Mutations in a nanobody designed against a Sphingobacterium thioredoxin-like fold domain-containing protein

Target, a Sphingobacterium thioredoxin-like fold domain-containing protein (possibly one domain of it): MVFSESLPRKGEIMLVFYDPGCSHCQELAQEISTNLNKFTDTSIYFICMQDKAHIKGFINMFGKSLSGQPNVSFWRDPGTEFFEKFLPDNYPATYFYDAASRTLIRSLQGESTISAMF

Starting nanobody binder, numbered sequentially along the chain: QVQLVESGGGLVQAGGSLRLSCAVSGRLSSRGSMGWFRQAPGKEREFVAGIMGSDGTTYVADSAKGRFTISRDNAKNSVYLQMDSLKPEDTALYYCAAKERVRGGDGVTTGIEYYWGQGTQVTVSS

The two are predicted to dock like this:
């Protein structure tokens, strides 16, 4: 299982593997920001391999409203763990899991809109 | 109908080099994301290196960083692992891997499964 025991056990888990310099990743963050009412039962985890300064810059420019949401968090993968488990093809790589069963519901590669998610 | 074929393994002395090749055929393409994994006897399979399909960014595990380099040649539909400064701890069966996306009715990927090659043995003697 790719999750730690600290992750939620209800609703959905949304993992967003992103790169701060990627325009599609920036667009997705803004899309989620303007549609937060569609994610009330979803715990959203933005995951990045870049250093903390790049992550802070991304949040300041594209994710400021997201960082204030209790169901949204930003995480750093300092190694290669995410790539080895998922072999993502494009940024952003988005994965939805059922939190109770921890099973994959759907995933999207390179998608910058939320319309394909519903 | 899908094949990943590893080659280039063998016996080498510590400090030596080997270049592994992974030929991709069938419906798969080396243009997608690909990875190299290894499994030593009695150990779990571990990630060695990978290459991102979209932009060619490479990822190398800490145990191999600075010694191994992953690359690809899309014209030959192949992925390579250059292994330098080999150590006895690198002895393992090396696999290349690609993923198959499982799609739902809405066109969204709903599952992830890996295709694996048969592997090529690398043995590093001290």
């Amino acid at each position: 299982m790719v999750f730690s025991e600290s992750l939620p056990r209800k609703g959905e888990i949304m993992l967003v593997f992103y790169d701060p310099g990627c325009s599609h990743c920036q667009e997705l963050a803004q899309e989620i920001s303007t549609n937060l009412n569609k994610f009330t039962d979803t715990s959203i985890y933005f995951i990045c391999m870049q250093d903390k300064a790049h992550i802070k810059g991304f949040i300041n420019m594209f994710g400021k409203s997201l960082s204030g949401q209790p169901n949204v968090s930003f995480w750093r993968d300092p190694g290669t763990e995410f790539f080895e488990k998922f072999l993502p093809d494009n940024y952003p790589a988005t994965y939805f899991y059922d939190a109770a069963s921890r099973t994959l519901i759907r995933s999207l590669q390179g998608e910058s809109t939320i319309s394909a998610m519903f | 109908q899908v094949q990943l074929v590893e080659s280039g393994g063998g016996l080498v002395q510590a400090g030596g080099s080997l270049r592994l090749s992974c030929a991709v055929s069938g419906r798969l393409s080396s243009r997608g994301s690909m990875g190299w994994f290894r499994q030593a006897p009695g150990k779990e399979r571990e990630f060695v290196a990978g290459i991102m399909g979209s932009d060619g960014t490479t990822y190398v595990a800490d145990s191999a960083k600075g010694r191994f380099t992953i690359s690809r040649d899309n014209a030959k539909n192949s992925v390579y692992l250059q292994m330098d400064s080999l150590k006895p701890e690198d002895t393992a069966l090396y696999y290349c891997a690609a993923k198959e996306r499982v799609r739902g009715g809405d066109g969204v990927t709903t599952g992830i499964e890996y295709y694996w090659g048969q592997g090529t043995q690398v043995t590093v003697s001290s």

All structures and binding outcomes below are predictions from modeled target–binder complexes, not measurements.

1. M52Q, in CDR2 of the binder, ranks worse than the starting design. The mutation exchanges a flexible, hydrophobic side chain for a polar amide of similar length. Neither sequence settles into a reliable position on the target, so no contacts can explain the difference. The starting design remains the template, the best sequence so far and the one on which the next mutation is made.

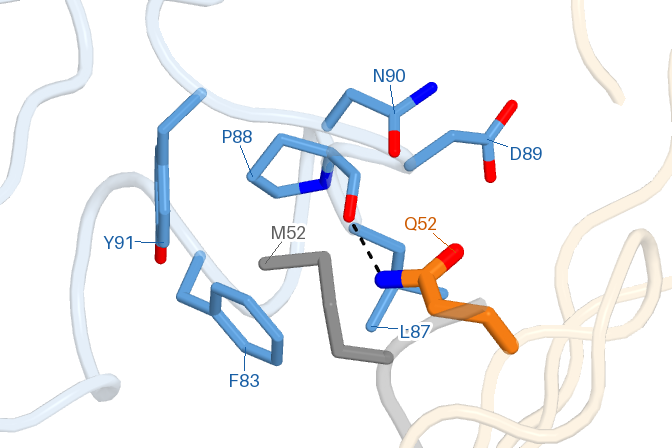
M52Q beside target Phe83 and Leu87 to Tyr91, with the old side chain in gray, the new one in orange and target residues in blue. Dashes in these pictures mark polar contacts in a single prediction; the description keeps to bonds found in a majority of the models.

2. With R101F in CDR3, the binder is predicted to bind better. The arginine version has no dependable placement, whereas the candidate takes up a defined one, with Phe101 lying against target Asp89 and Gln109. A rigid, nonpolar ring may settle on this surface more readily than a long, charged side chain, although there are no earlier contacts for comparison. R101F is carried forward in the new template.

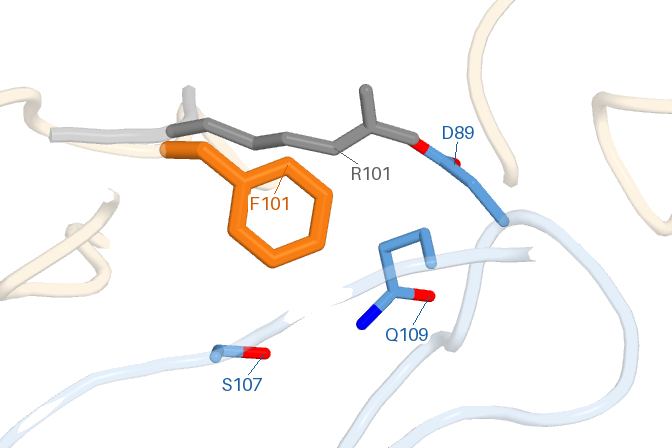
R101F with target Asp89, Ser107 and Gln109.

3. G111Y, also in CDR3, makes the binder far less likely to bind, by the model. In the template, Gly111 only grazes Leu104 on a target strand, and with tyrosine the complex is no longer predicted with confidence. The broad ring may be awkward to fit beside that strand, but so slight a starting contact cannot establish the cause. Gly111 stays.

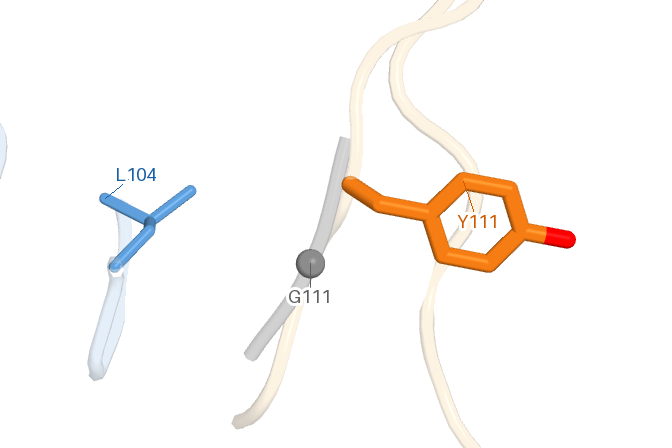
G111Y with target Leu104.

4. The CDR1 mutation G35R ranks far worse than the template. Binder Gly35 just reaches target Leu87, and the arginine candidate has no reliable binding mode. A long, positively charged side chain is a poor partner for leucine, and it probably either crowds this hydrophobic spot or is buried without a compensating charge. The mutation is dropped.

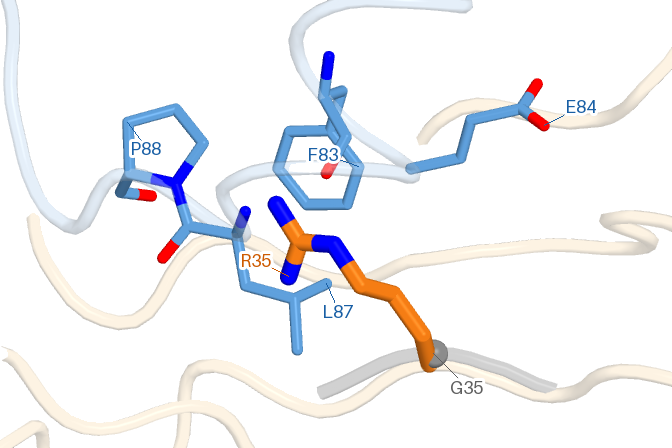
G35R laid onto the earlier design's pose, with target Phe83, Glu84, Leu87 and Pro88.

5. G32L, nearby in CDR1, is predicted to bind far more weakly. Gly32 sits at the edge of Asp89 in a target loop, and after the substitution the model cannot place the binder with confidence. Leucine offers nothing polar to a carboxylate, and it may also restrict a bend in CDR1 that glycine allows. The template is unchanged.

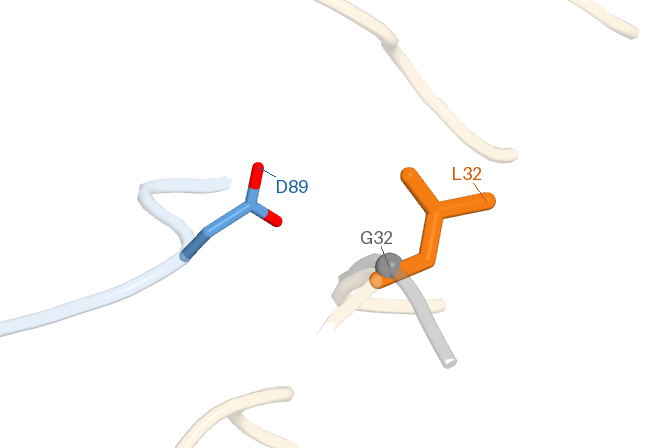
G32L with target Asp89.

6. For M52W in CDR2, the ranking is far worse. In the current template, Met52 nestles among target Phe83, Pro88, Asp89 and Tyr91, where a helix and the following loop form a largely nonpolar patch. The tryptophan candidate loses this defined arrangement. Taken with the poorer result for glutamine on the starting design, this suggests that the site suits a side chain that is both hydrophobic and pliable: the amide may be too polar, and the indole too large and rigid. Met52 is kept.

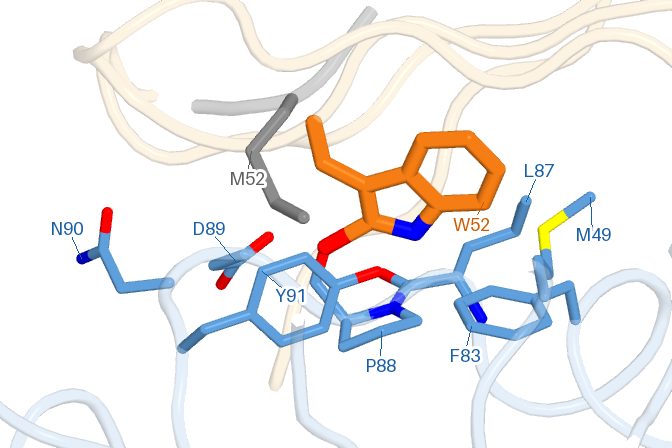
M52W with target Met49, Phe83 and Leu87 to Tyr91.

7. G53L, at the next CDR2 position, leaves the binder much less likely to bind in the model. Gly53 makes only glancing contact with target Asp89, and no trustworthy complex emerges with leucine. As at binder position 32, a branched hydrocarbon next to this aspartate may obstruct the close approach of the loops or distort the binder's turn. The glycine is retained.

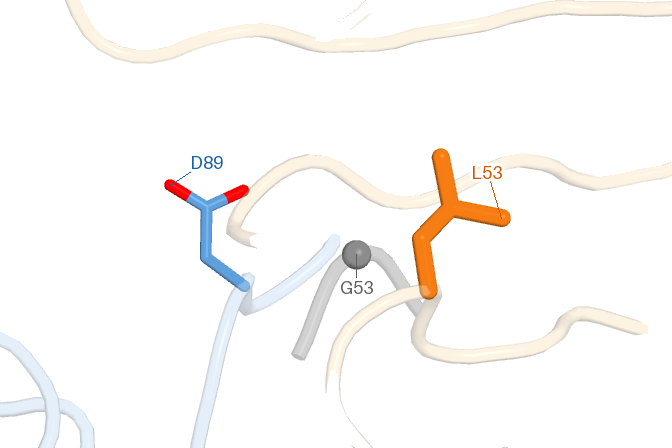
G53L with target Asp89.

8. S54H, in CDR2, ranks about level with the template. Ser54 hydrogen-bonds to the backbone of target Asp89, both through its own main chain and through its side chain, and it also hydrogen-bonds to and rests against Asn90. His54 preserves the main-chain bond and the packing with Asn90 but gives up the other hydrogen bonds. The preserved features may be the ones that matter, or the larger ring may make up for what is lost. With no gain, Ser54 stays.

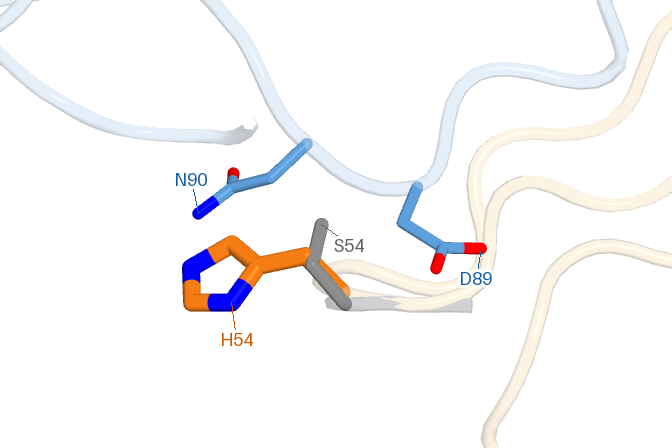
S54H with target Asp89 and Asn90.

9. A98P, at the base of CDR3, is predicted to bind far worse. Binder Ala98 lightly brushes target Leu87, while the proline candidate cannot be positioned reliably. Proline removes a backbone hydrogen-bond donor and restricts the chain's geometry, so the likely problem is a disturbed entry into CDR3 more than the loss of a faint contact. The mutation is not kept.

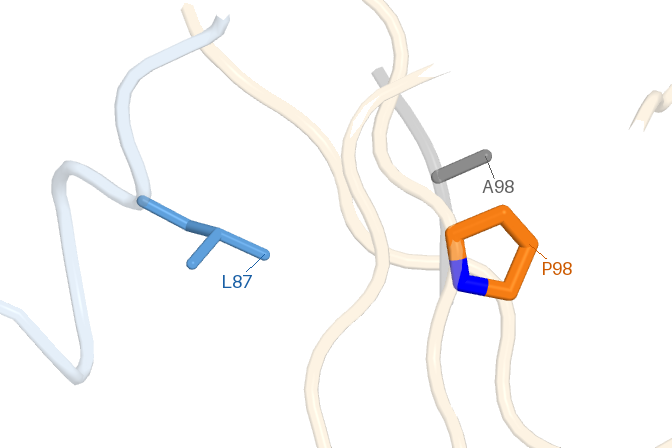
A98P with target Leu87.

10. The model rates Y114F, in CDR3, more likely to bind. Tyr114 hydrogen-bonds to the backbone of target Lys85 and Phe86 at the end of the helix, and its ring lies against Phe86 and Leu87. Phe114 lacks the hydroxyl and those bonds, but keeps the ring contacts and extends them to Lys85. Elsewhere, binder Phe101 leaves target Asp89 and meets Ser107, while binder Ser33 and Val108 lose their packing with target Phe83 and Arg106, respectively. The hydrogen bonds appear dispensable, perhaps because the ring seats better without a hydroxyl to satisfy. The template now carries R101F/Y114F.

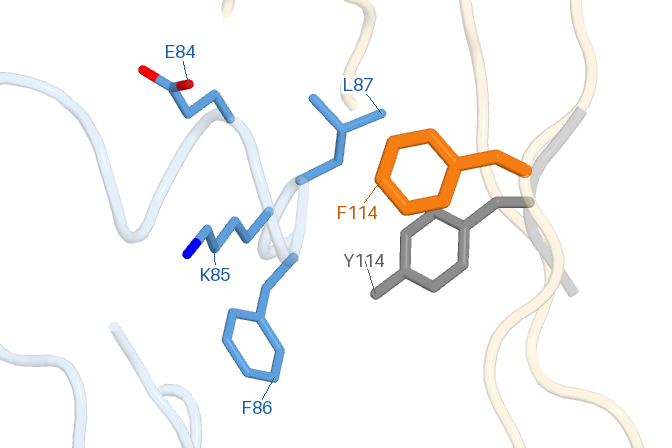
Y114F with target Glu84, Lys85, Phe86 and Leu87.

11. Predicted binding is far weaker with the CDR3 mutation K99N. Binder Lys99 lies along target Leu87, donates a hydrogen bond to its backbone and forms a salt bridge with Asp89. The asparagine candidate yields no dependable complex. Being shorter and neutral, asparagine cannot form the salt bridge and has little hydrocarbon to lay against the leucine. Length and charge probably both contribute, though this mutation does not separate them. Lys99 remains.

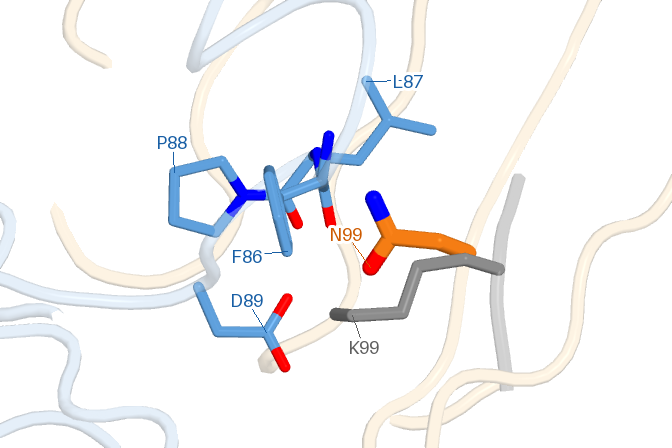
K99N laid onto the earlier design's pose, with target Phe86, Leu87, Pro88 and Asp89.

12. I51F, in CDR2, leaves the ranking essentially unchanged. Ile51 is only marginally in contact with target Phe83, and the same is true of Phe51. The added ring gains no aromatic packing, which suggests that this side chain faces mostly away from the interface. The template keeps isoleucine.

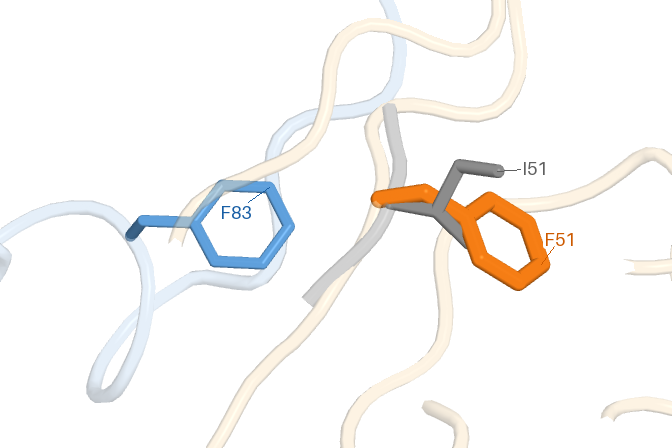
I51F with target Phe83.

13. G111R, in CDR3, is predicted to bind more tightly. Gly111 skims target Leu104, whereas Arg111 makes no lasting contact with the target. The gains appear at its neighbor, binder Thr110, which now forms a main-chain hydrogen bond with target Leu104, packs against that residue and hydrogen-bonds to the backbone of Ile105. Binder Phe114, meanwhile, loses contact with target Phe86. The benefit therefore seems indirect, with CDR3 aligning more closely along the target strand. Tyrosine fared far worse here on an earlier template, so size alone is not the explanation; a flexible, charged side chain may turn toward solvent more easily than a ring. The template becomes R101F/G111R/Y114F.

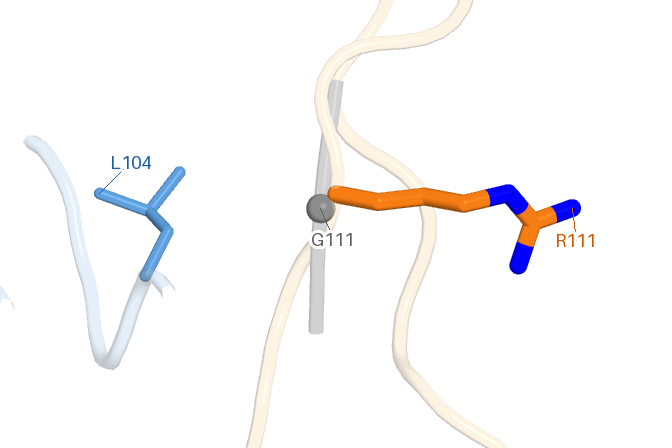
G111R with target Leu104.

14. The conservative CDR3 mutation V102I ranks worse. Neither Val102 nor Ile102 holds a persistent contact with the target, yet the surrounding loop rearranges. Binder Phe101 leaves target Tyr95 and Ser107 and returns to Asp89. Binder Thr110 loses its main-chain bond to target Leu104, while binder Thr109 gains a main-chain bond and packing with target Ser107. The extra methylene group seems to shift how CDR3 lies along the strands, and the new contacts apparently do not repay the lost ones. Val102 is retained.

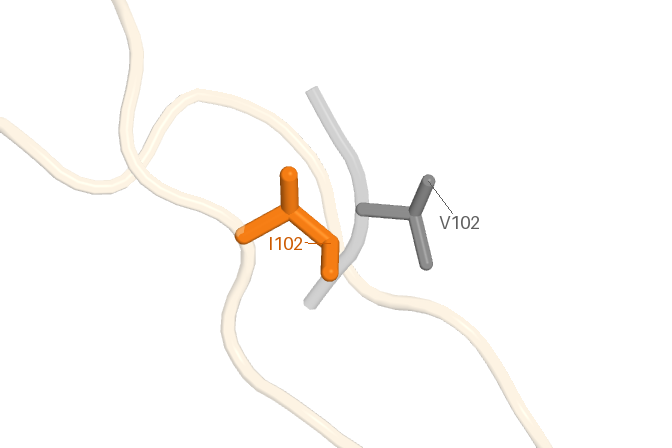
V102I, with no target residue close enough to be drawn.

15. With G104S in CDR3, the binder is predicted to bind about as well as the template. Binder position 104 stays clear of sustained contact with the target as either glycine or serine. This stretch of the loop appears to accept a small polar side chain without benefiting from it, and the mutation is not carried forward.

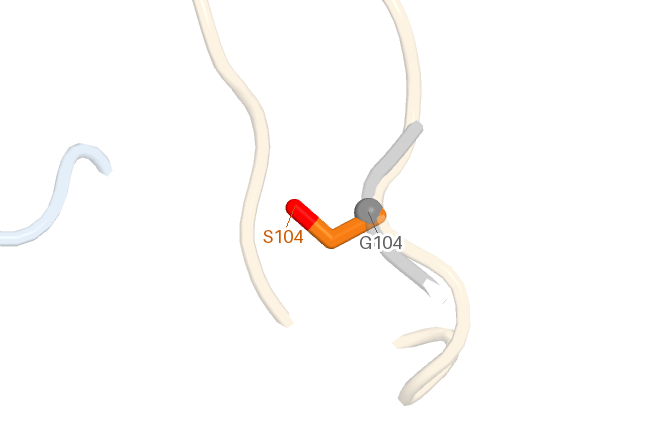
G104S, with no target residue close enough to be drawn.

16. G50W, at the start of CDR2, ranks far worse. Gly50 is just within reach of target Phe83, while Trp50 presses against both Phe83 and Leu87, and the binder shifts on the target. Binder Lys99 gains a hydrogen bond to the backbone of target Phe86, and binder Phe101 again meets target Asp89. However, binder Ser33 loses its packing with target Leu87 and its hydrogen bond to the backbone of Pro88, and binder framework residue Phe47 parts from target Thr80. The indole finds hydrophobic partners but probably acts as a wedge in an already close fit. Gly50 stays.

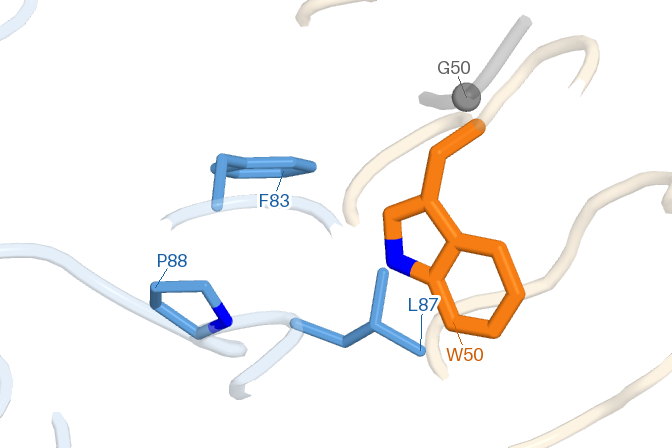
G50W with target Phe83, Leu87 and Pro88.

The best design overall is candidate 13, R101F/G111R/Y114F. It ranks far better than the starting design, and its interface is predicted with moderate confidence.

Final binder sequence: QVQLVESGGGLVQAGGSLRLSCAVSGRLSSRGSMGWFRQAPGKEREFVAGIMGSDGTTYVADSAKGRFTISRDNAKNSVYLQMDSLKPEDTALYYCAAKEFVRGGDGVTTRIEFYWGQGTQVTVSS

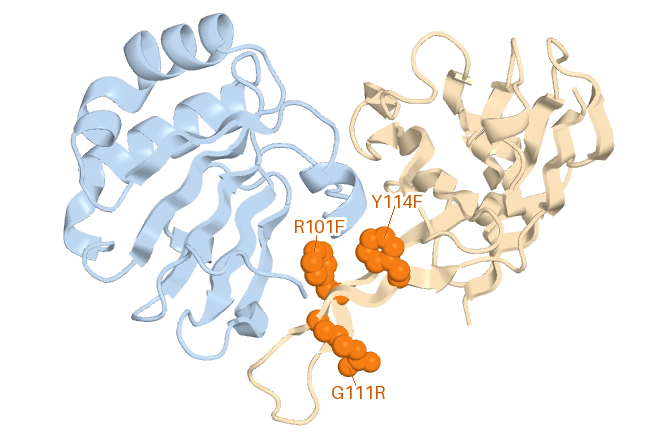
The whole final complex, with the target in pale blue, the binder in pale orange and the side chains that differ from the start as orange spheres.

The predictions favor a binder that covers the target's helix at Phe83 to Phe86, the loop from Leu87 to Tyr91 and the neighboring strands. Around target Phe83, they favor a flexible hydrophobic side chain at binder position 52. It is accompanied in the final model by framework residues Phe37 and Phe47 against target Glu84, and by binder Tyr59, which contacts target Met49 and Phe83 and hydrogen-bonds to Tyr91; these were not varied. On the target loop, the model prefers the long, positive Lys99 of the binder, which spans target Leu87 and Asp89. Binder Ser33 and Ser54 add hydrogen bonds to the loop backbone, with histidine tolerated at 54.

In CDR3, the predictions favor phenylalanine at 101, facing target Tyr95, Leu104, Ser107 and Gln109, and at 114, facing target Lys85 and Leu87. Binder Ile112, also not varied, lies against target Phe86, Tyr95 and Leu104. Arginine at binder position 111 and valine at 102 are preferred without lasting contacts of their own, apparently because they help binder Thr110 pair with the target strand at Leu104. The predictions argue against bulky replacements for binder glycines 32, 35, 50 and 53, and against glutamine or tryptophan at 52, proline at 98, a short neutral side chain at 99 and tyrosine at 111.